The target is a DUF721 domain-containing protein from Fusobacterium: MKIQVHKLFDIVQEEFQKSAPMQEIFLKSHWENIVGKYSKYSEILWFREGKLCIKVYNSMALQHMYMNKNKILVKIQEYAKKKAIIIEDVKYLLEGKYE

The starting binder is an antibody Fv: VH: QVQLVQSGAEVKKPGASVKVSCKASGYTFTDAFIHWVRQAPGQGLEWVGWIPPDYGTTFYAQKFRGRVTMTRDTSISTAYMELSRLRSDDTAVYYCARLSNLDGALVLDYWGRGTLVTVSS VL: QAVLTQPPSVSGAPGQRVTISCTGSSSNIGAGLEVHWYQQLPGTAPKLLIYGNNNRASGVPDRFSGSKSGTSASLAITGLQAEDEADYYCQSSGESLDATVFGGGTQLTVL

In silico complex, binder last:
Amino acid sequence: MKIQVHKLFDIVQEEFQKSAPMQEIFLKSHWENIVGKYSKYSEILWFREGKLCIKVYNSMALQHMYMNKNKILVKIQEYAKKKAIIIEDVKYLLEGKYE
Amino acid sequence: QVQLVQSGAEVKKPGASVKVSCKASGYTFTDAFIHWVRQAPGQGLEWVGWIPPDYGTTFYAQKFRGRVTMTRDTSISTAYMELSRLRSDDTAVYYCARLSNLDGALVLDYWGRGTLVTVSS
Amino acid sequence: QAVLTQPPSVSGAPGQRVTISCTGSSSNIGAGLEVHWYQQLPGTAPKLLIYGNNNRASGVPDRFSGSKSGTSASLAITGLQAEDEADYYCQSSGESLDATVFGGGTQLTVL
Repeated sequence: MKIQVHKLFDIVQEEFQKSAPMQEIFLKSHWENIVGKYSKYSEILWFREGKLCIKVYNSMALQHMYMNKNKILVKIQEYAKKKAIIIEDVKYLLEGKYE
Repeated sequence: QVQLVQSGAEVKKPGASVKVSCKASGYTFTDAFIHWVRQAPGQGLEWVGWIPPDYGTTFYAQKFRGRVTMTRDTSISTAYMELSRLRSDDTAVYYCARLSNLDGALVLDYWGRGTLVTVSS
Repeated sequence: QAVLTQPPSVSGAPGQRVTISCTGSSSNIGAGLEVHWYQQLPGTAPKLLIYGNNNRASGVPDRFSGSKSGTSASLAITGLQAEDEADYYCQSSGESLDATVFGGGTQLTVL
């Protein structure tokens, strides 16, 4: 009986950690550790249904990250694996500039 | 082998528009940005703008905003540059060039042969 | 916008050394932005020569070298040869990092 109750608590905790808002918070809070130097020029905008959207602060950084998107995806996936977060795709968007 | 094949020379009257094409081969088109650079006869290189290969916003040099439009068709690996309200000082060779990452440096390592656009009355 | 200033022309005799300057500002070259160099032979498209300040592109002879100091970059050509007669352009980012900027170009004449 105690073992079953303890297992239920672990299962509930795991399901809570799998929620999209919690997965997004985890990735955001660890962004520097995941992407290193690119964290100075970017931030996670949102994460939904395996798709990660990254806002990049200038076009030079945007072009750099886009050209390295496969390597960056692998790094993100390796880190996210620790929390069973599945990253299928990453998109890079330039921070809105009205000029 | 990376290759950028541009459309042929154009002769236009002032006030008209021109659309230049740049067909890419030898690489995955959606992996690299395309830049457009022009060169008037006897003059230096002038950057016009860049276009992402599949999504996102184009960016134009301030001199050309309002007159230039860059588009692409990923199904045929082709980028386009359209310049409207042409004037005689738009006479130039228009190049497309592929952006590449060499050891962290972003460079224009492959260029089309250029498209001469002549604007005359 | 940012300006990269090059001398309009330089010349040298075969075998000599020439340098081509590319002067920017404290907000571009002086802030650590990289400089690239392109060679344009008459009637042809530009060709990448030097990237990341001092790295030779594939197939470029080692008599071509690049350097950067302060707010300026420099292209040096030693052992000058007739085929080096071309226009040379430096290139970097604009101050906003959204734009690409070319220098005005330098015509190299081999005497």

The site is mostly helical, running from target S59 to N68, with the strand around Y92 and the loop residues N58 and K97 alongside. The heavy chain covers target Q63, H64, Y66 and M67 and reaches the strand, while the light chain meets the S59 and M60 end. Binder residues are always marked heavy or light, unmarked residues are the target's, and numbering is sequential along each chain. All the structures and binding effects here are computed, and none has been measured.

## Design 1: heavy L106T and light D98A

Should the binder carry heavy L106T and light D98A, its affinity is predicted to fall. In CDR-H3, heavy L106 rests against Q63, H64 and M67. In CDR-L3, light D98 hydrogen-bonds to S59 and forms a salt bridge with K97. The variant has no reliable pose, and either the smaller, more polar threonine or the missing charge could be responsible.

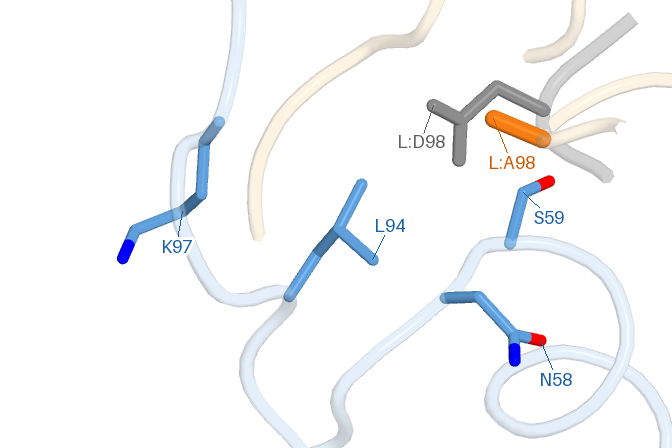
Light D98A beside target N58, S59, L94 and K97, with the old side chain gray, the new one orange and target residues blue. Dashes in these pictures mark polar contacts in a single prediction; some don't hold up in repeat predictions, and the text doesn't count them.

## Design 2: light S93R

Against the baseline, still the starting Fv, light S93R likely loses on predicted binding. This CDR-L3 serine only grazes M60, and the arginine variant cannot be placed with confidence. A long, charged side chain may be hard to accommodate beside that methionine.

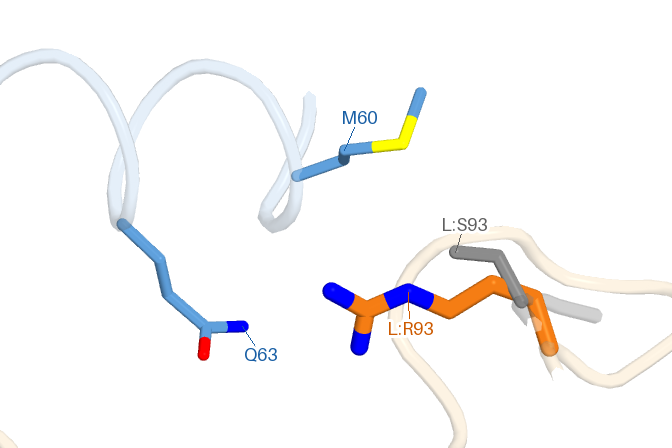
Light S93R with target M60 and Q63.

## Design 3: heavy L106S

The prediction for heavy L106S is impaired binding. No dependable complex emerges, but this time the leucine is replaced on its own. Serine is probably too short and polar to cover Q63, H64 and M67 as leucine does.

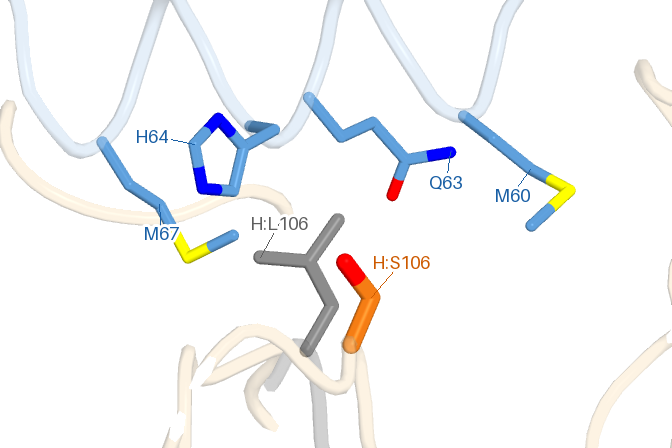
Heavy L106S with target M60, Q63, H64 and M67.

## Design 4: heavy D54F

With heavy D54F, affinity is expected to drop. The CDR-H2 aspartate makes only glancing contact with Y66. A phenyl ring could in principle stack on that tyrosine, but the variant's pose is uncertain, and the contacts do not explain the loss.

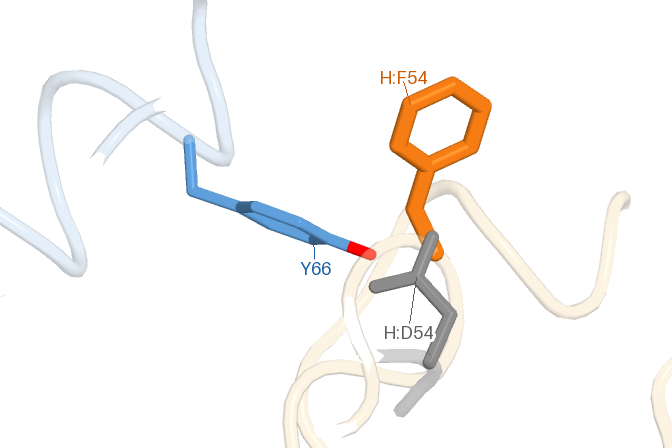
Heavy D54F beside target Y66.

## Design 5: heavy L99Q

Heavy L99Q likely trails the baseline in computed binding. The CDR-H3 leucine lies against Q63, and the glutamine version yields no trustworthy pose. I suspect a polar amide pays a desolvation cost here that leucine avoids.

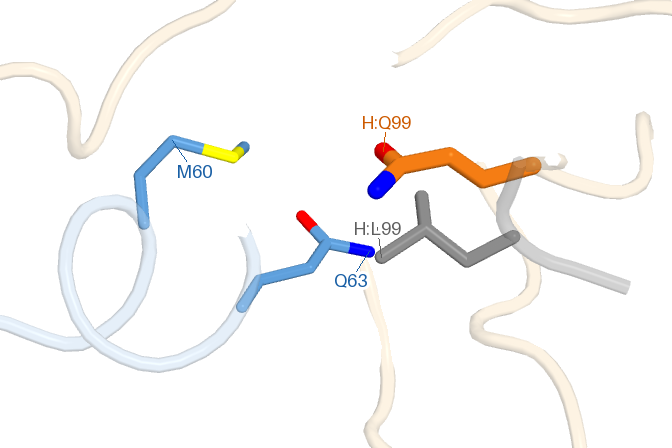
Heavy L99Q with target M60 and Q63.

## Design 6: heavy A32S and S100A

For heavy A32S with heavy S100A, the model gives improved binding. In CDR-H1, heavy A32 packs against M67, whereas the serine only brushes it. Heavy position 100, in CDR-H3, skims M67 both before and after. Elsewhere heavy F59 gains contact with L94, heavy F33 leaves L62, and light D98 loses part of its hold on S59.

These shifts offer no clear explanation, and neither edit can take the credit alone. Both go into the new baseline.

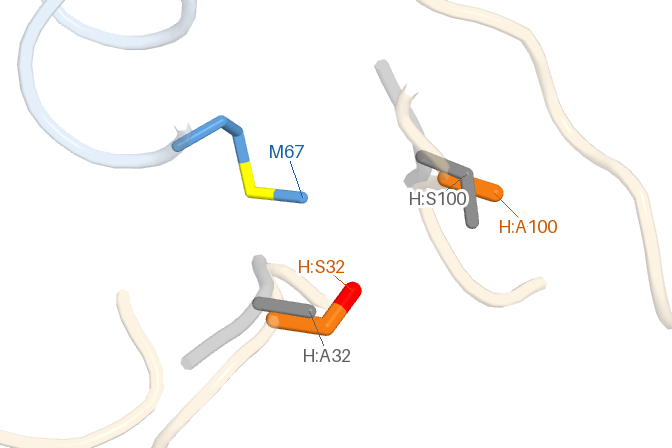
Heavy A32S and heavy S100A around target M67.

## Design 7: heavy Y55L

If the binder carries heavy Y55L, its predicted affinity holds about steady. The CDR-H2 tyrosine lies against Y66 and K91 and hydrogen-bonds to the Y92 backbone, while leucine makes no persistent contact. A new hydrogen bond from heavy D54 to Y66 may compensate. The baseline keeps its tyrosine.

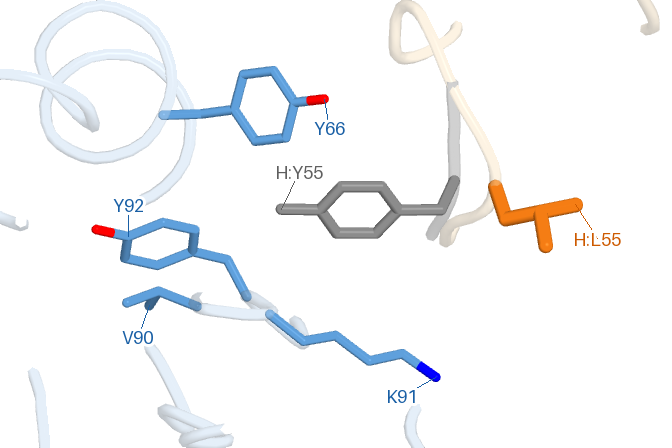
Heavy Y55L with target Y66, V90, K91 and Y92.

## Design 8: heavy L106Q and light A99S

Against the baseline, heavy L106Q with light A99S is predicted to lose heavily. Light A99, in CDR-L3, hardly reaches S59, whereas heavy L106 spans Q63, H64 and M67. Design 3 makes the leucine the likelier culprit, but with paired edits and no credible pose, that remains an inference.

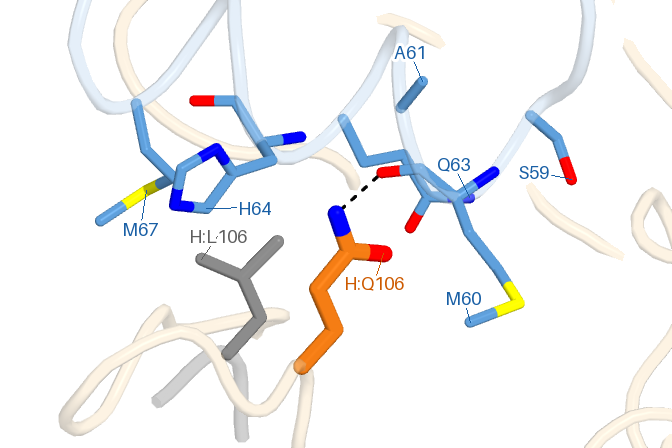
Heavy L106Q with target S59, M60, A61, Q63, H64 and M67.

## Design 9: heavy H35T

The model's result for heavy H35T is severely impaired binding. This CDR-H1 histidine hydrogen-bonds to Q63, and the variant has no well-defined pose. Threonine can hydrogen-bond too, but is probably too short to reach the same partner.

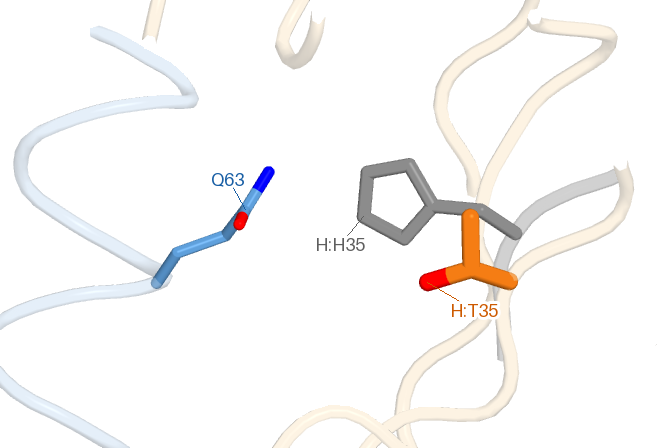
Heavy H35T beside target Q63.

## Design 10: light G94D

Give the binder light G94D and its computed affinity rises sharply. The CDR-L3 glycine has no stable target contact, and the aspartate merely grazes M60. The gains appear across the interface: heavy F33 meets M67, heavy Y55 packs against Y92, and heavy N101 hydrogen-bonds to the M67 backbone.

Replacing a flexible glycine may steady the loop and change how the Fv sits, since the direct contact explains little. The edit joins the baseline.

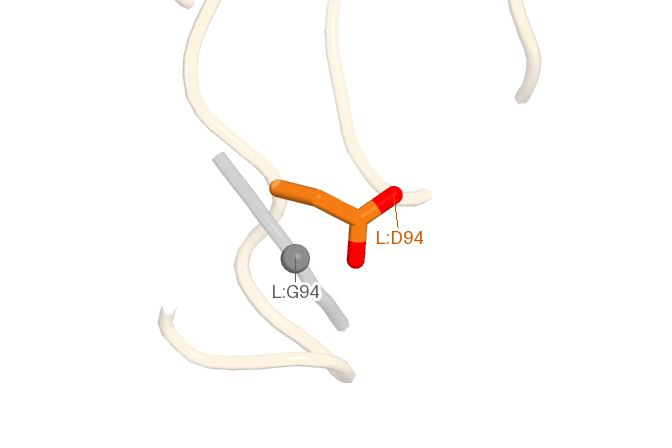
Light G94D, with no target residue near enough to be drawn.

## Design 11: heavy S32L

Compared with this baseline, heavy S32L likely loses on modelled binding. Leucine packs against M67 where serine only brushed it. However, the heavy T30 backbone loses its hydrogen bond to Y66, heavy Y55 loses its packing with Y92, and heavy L99 comes off M67. The extra bulk seems to buy a local contact by displacing others.

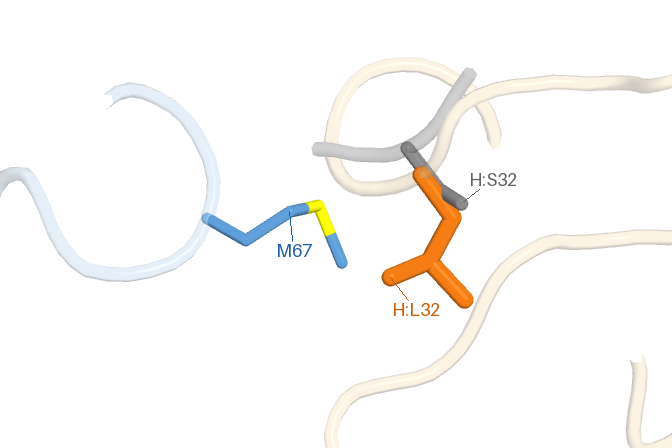
Heavy S32L beside target M67.

## Design 12: heavy F59Q

Modelling heavy F59Q gives weaker binding. The CDR-H2 phenylalanine lies against both S59 and L94. Glutamine keeps S59 and even hydrogen-bonds to it, but gives up L94, while heavy Y55 loses L93. The polar bond apparently does not repay the lost hydrophobic contact with the strand.

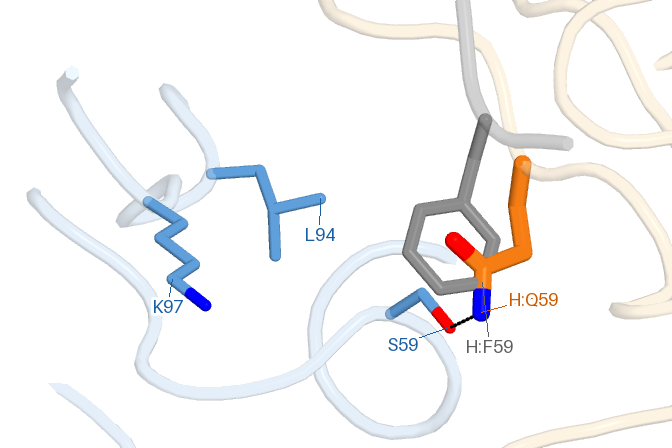
Heavy F59Q with target S59, L94 and K97.

## Design 13: heavy F33V and L106Q

Should the binder carry heavy F33V and heavy L106Q, its affinity is expected to decline. The CDR-H1 valine retains Y66 and M67, and the glutamine retains H64 and M67, but both positions let go of Q63. Heavy Y55 also loses L93.

New contacts do form: heavy P52 meets Y66, and K69 gains a salt bridge with heavy D54 and a hydrogen bond with the heavy T30 backbone. Uncovering Q63 plausibly outweighs them, although the two edits cannot be separated.

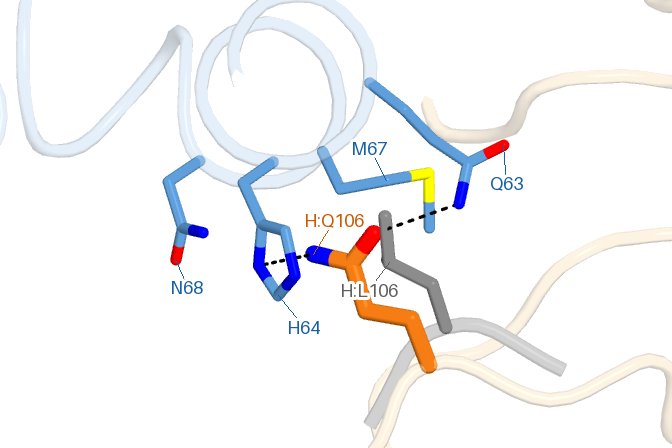
Heavy L106Q with target Q63, H64, M67 and N68.

## Design 14: heavy T57I and L99V

Heavy T57I with heavy L99V likely falls behind the baseline in predicted binding. Heavy position 57, in CDR-H2, trades K97 for L94, and the shorter heavy V99 keeps M67 but not Q63. Contacts also lapse between heavy T30 and Y66, heavy W50 and L62, and heavy Y55 and K91. Reduced packing around Q63 is again a possible cause, but either edit could contribute.

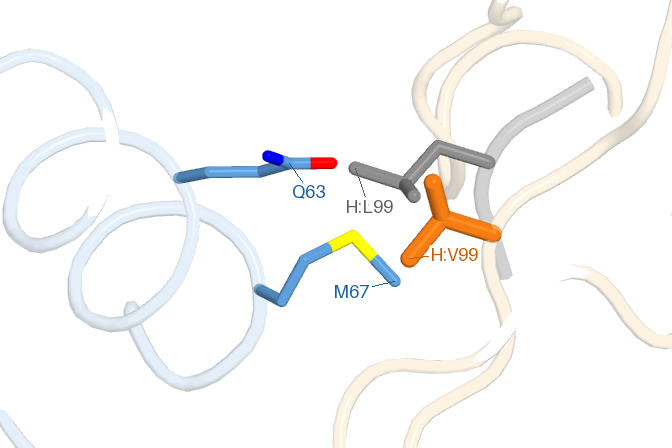
Heavy L99V with target Q63 and M67.

## Design 15: heavy P52L

The prediction for heavy P52L is greatly improved binding. The CDR-H2 proline has no consistent target contact, whereas leucine settles against Y66. Heavy D54 now packs there too, and heavy W50 gains a hydrogen bond to S59 and contact with L94. In exchange, heavy P53 leaves Y66, heavy Y55 leaves L93, and the light D98 backbone loses a hydrogen bond to S59.

Leucine presumably offers the tyrosine ring a better nonpolar surface, and removing proline may let the loop adjust. The edit is carried forward.

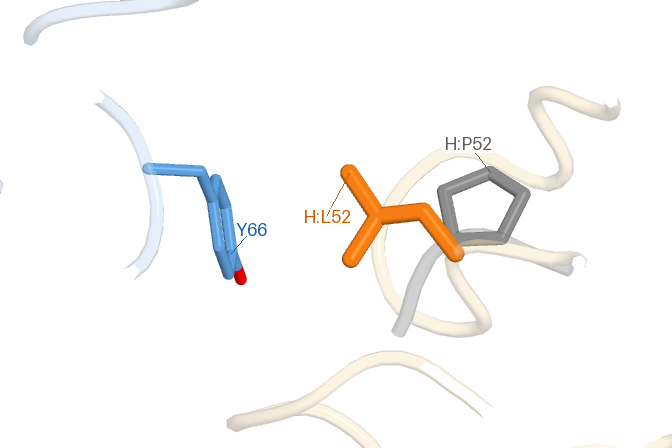
Heavy P52L beside target Y66.

## Design 16: heavy D31Y

With heavy D31Y, computed affinity stays about level. Aspartate and tyrosine alike only skim Y66 and M67, which suggests that this CDR-H1 position sits at the rim, where a ring adds little. The baseline keeps its aspartate.

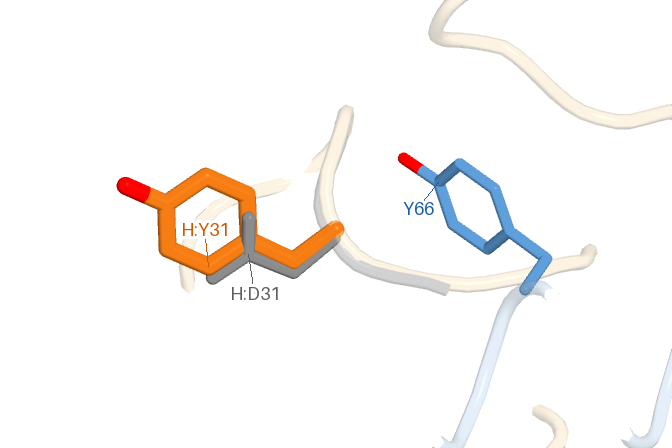
Heavy D31Y beside target Y66.

## What the target wants

The best of the series is design 15, predicted to bind far better than the start. It carries heavy A32S, heavy P52L, heavy S100A and light G94D: VH: QVQLVQSGAEVKKPGASVKVSCKASGYTFTDSFIHWVRQAPGQGLEWVGWILPDYGTTFYAQKFRGRVTMTRDTSISTAYMELSRLRSDDTAVYYCARLANLDGALVLDYWGRGTLVTVSS VL: QAVLTQPPSVSGAPGQRVTISCTGSSSNIGAGLEVHWYQQLPGTAPKLLIYGNNNRASGVPDRFSGSKSGTSASLAITGLQAEDEADYYCQSSDESLDATVFGGGTQLTVL

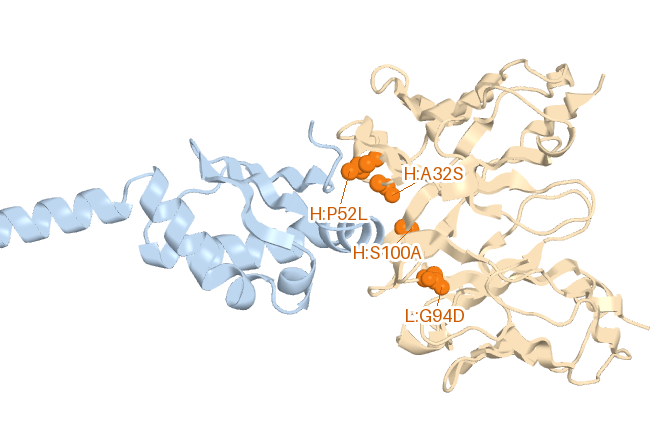
The whole final complex, with the target pale blue, the binder pale orange and side chains that differ from the start as orange spheres.

The predictions favor nonpolar cover over the helical face of Q63, Y66 and M67, supplied by heavy F33 and leucines at heavy 52, 99 and 106, with heavy H35 hydrogen-bonding to Q63. Aromatic heavy W50 and heavy F59 link S59 to L94 on the strand. Polar contacts flank this patch, from heavy N101 to N68 and the M67 backbone, and from light D98 to the backbone of S59 and M60.

They also favor aspartate over glycine at light 94, and a small serine at heavy 32 paired with alanine at heavy 100. Heavy 31 and heavy 55 tolerate the replacements tried. The things to avoid are shorter or polar substitutes for the leucines around Q63, loss of heavy H35 or the heavy F59 ring, and bulky side chains at heavy 32, heavy 54 or light 93.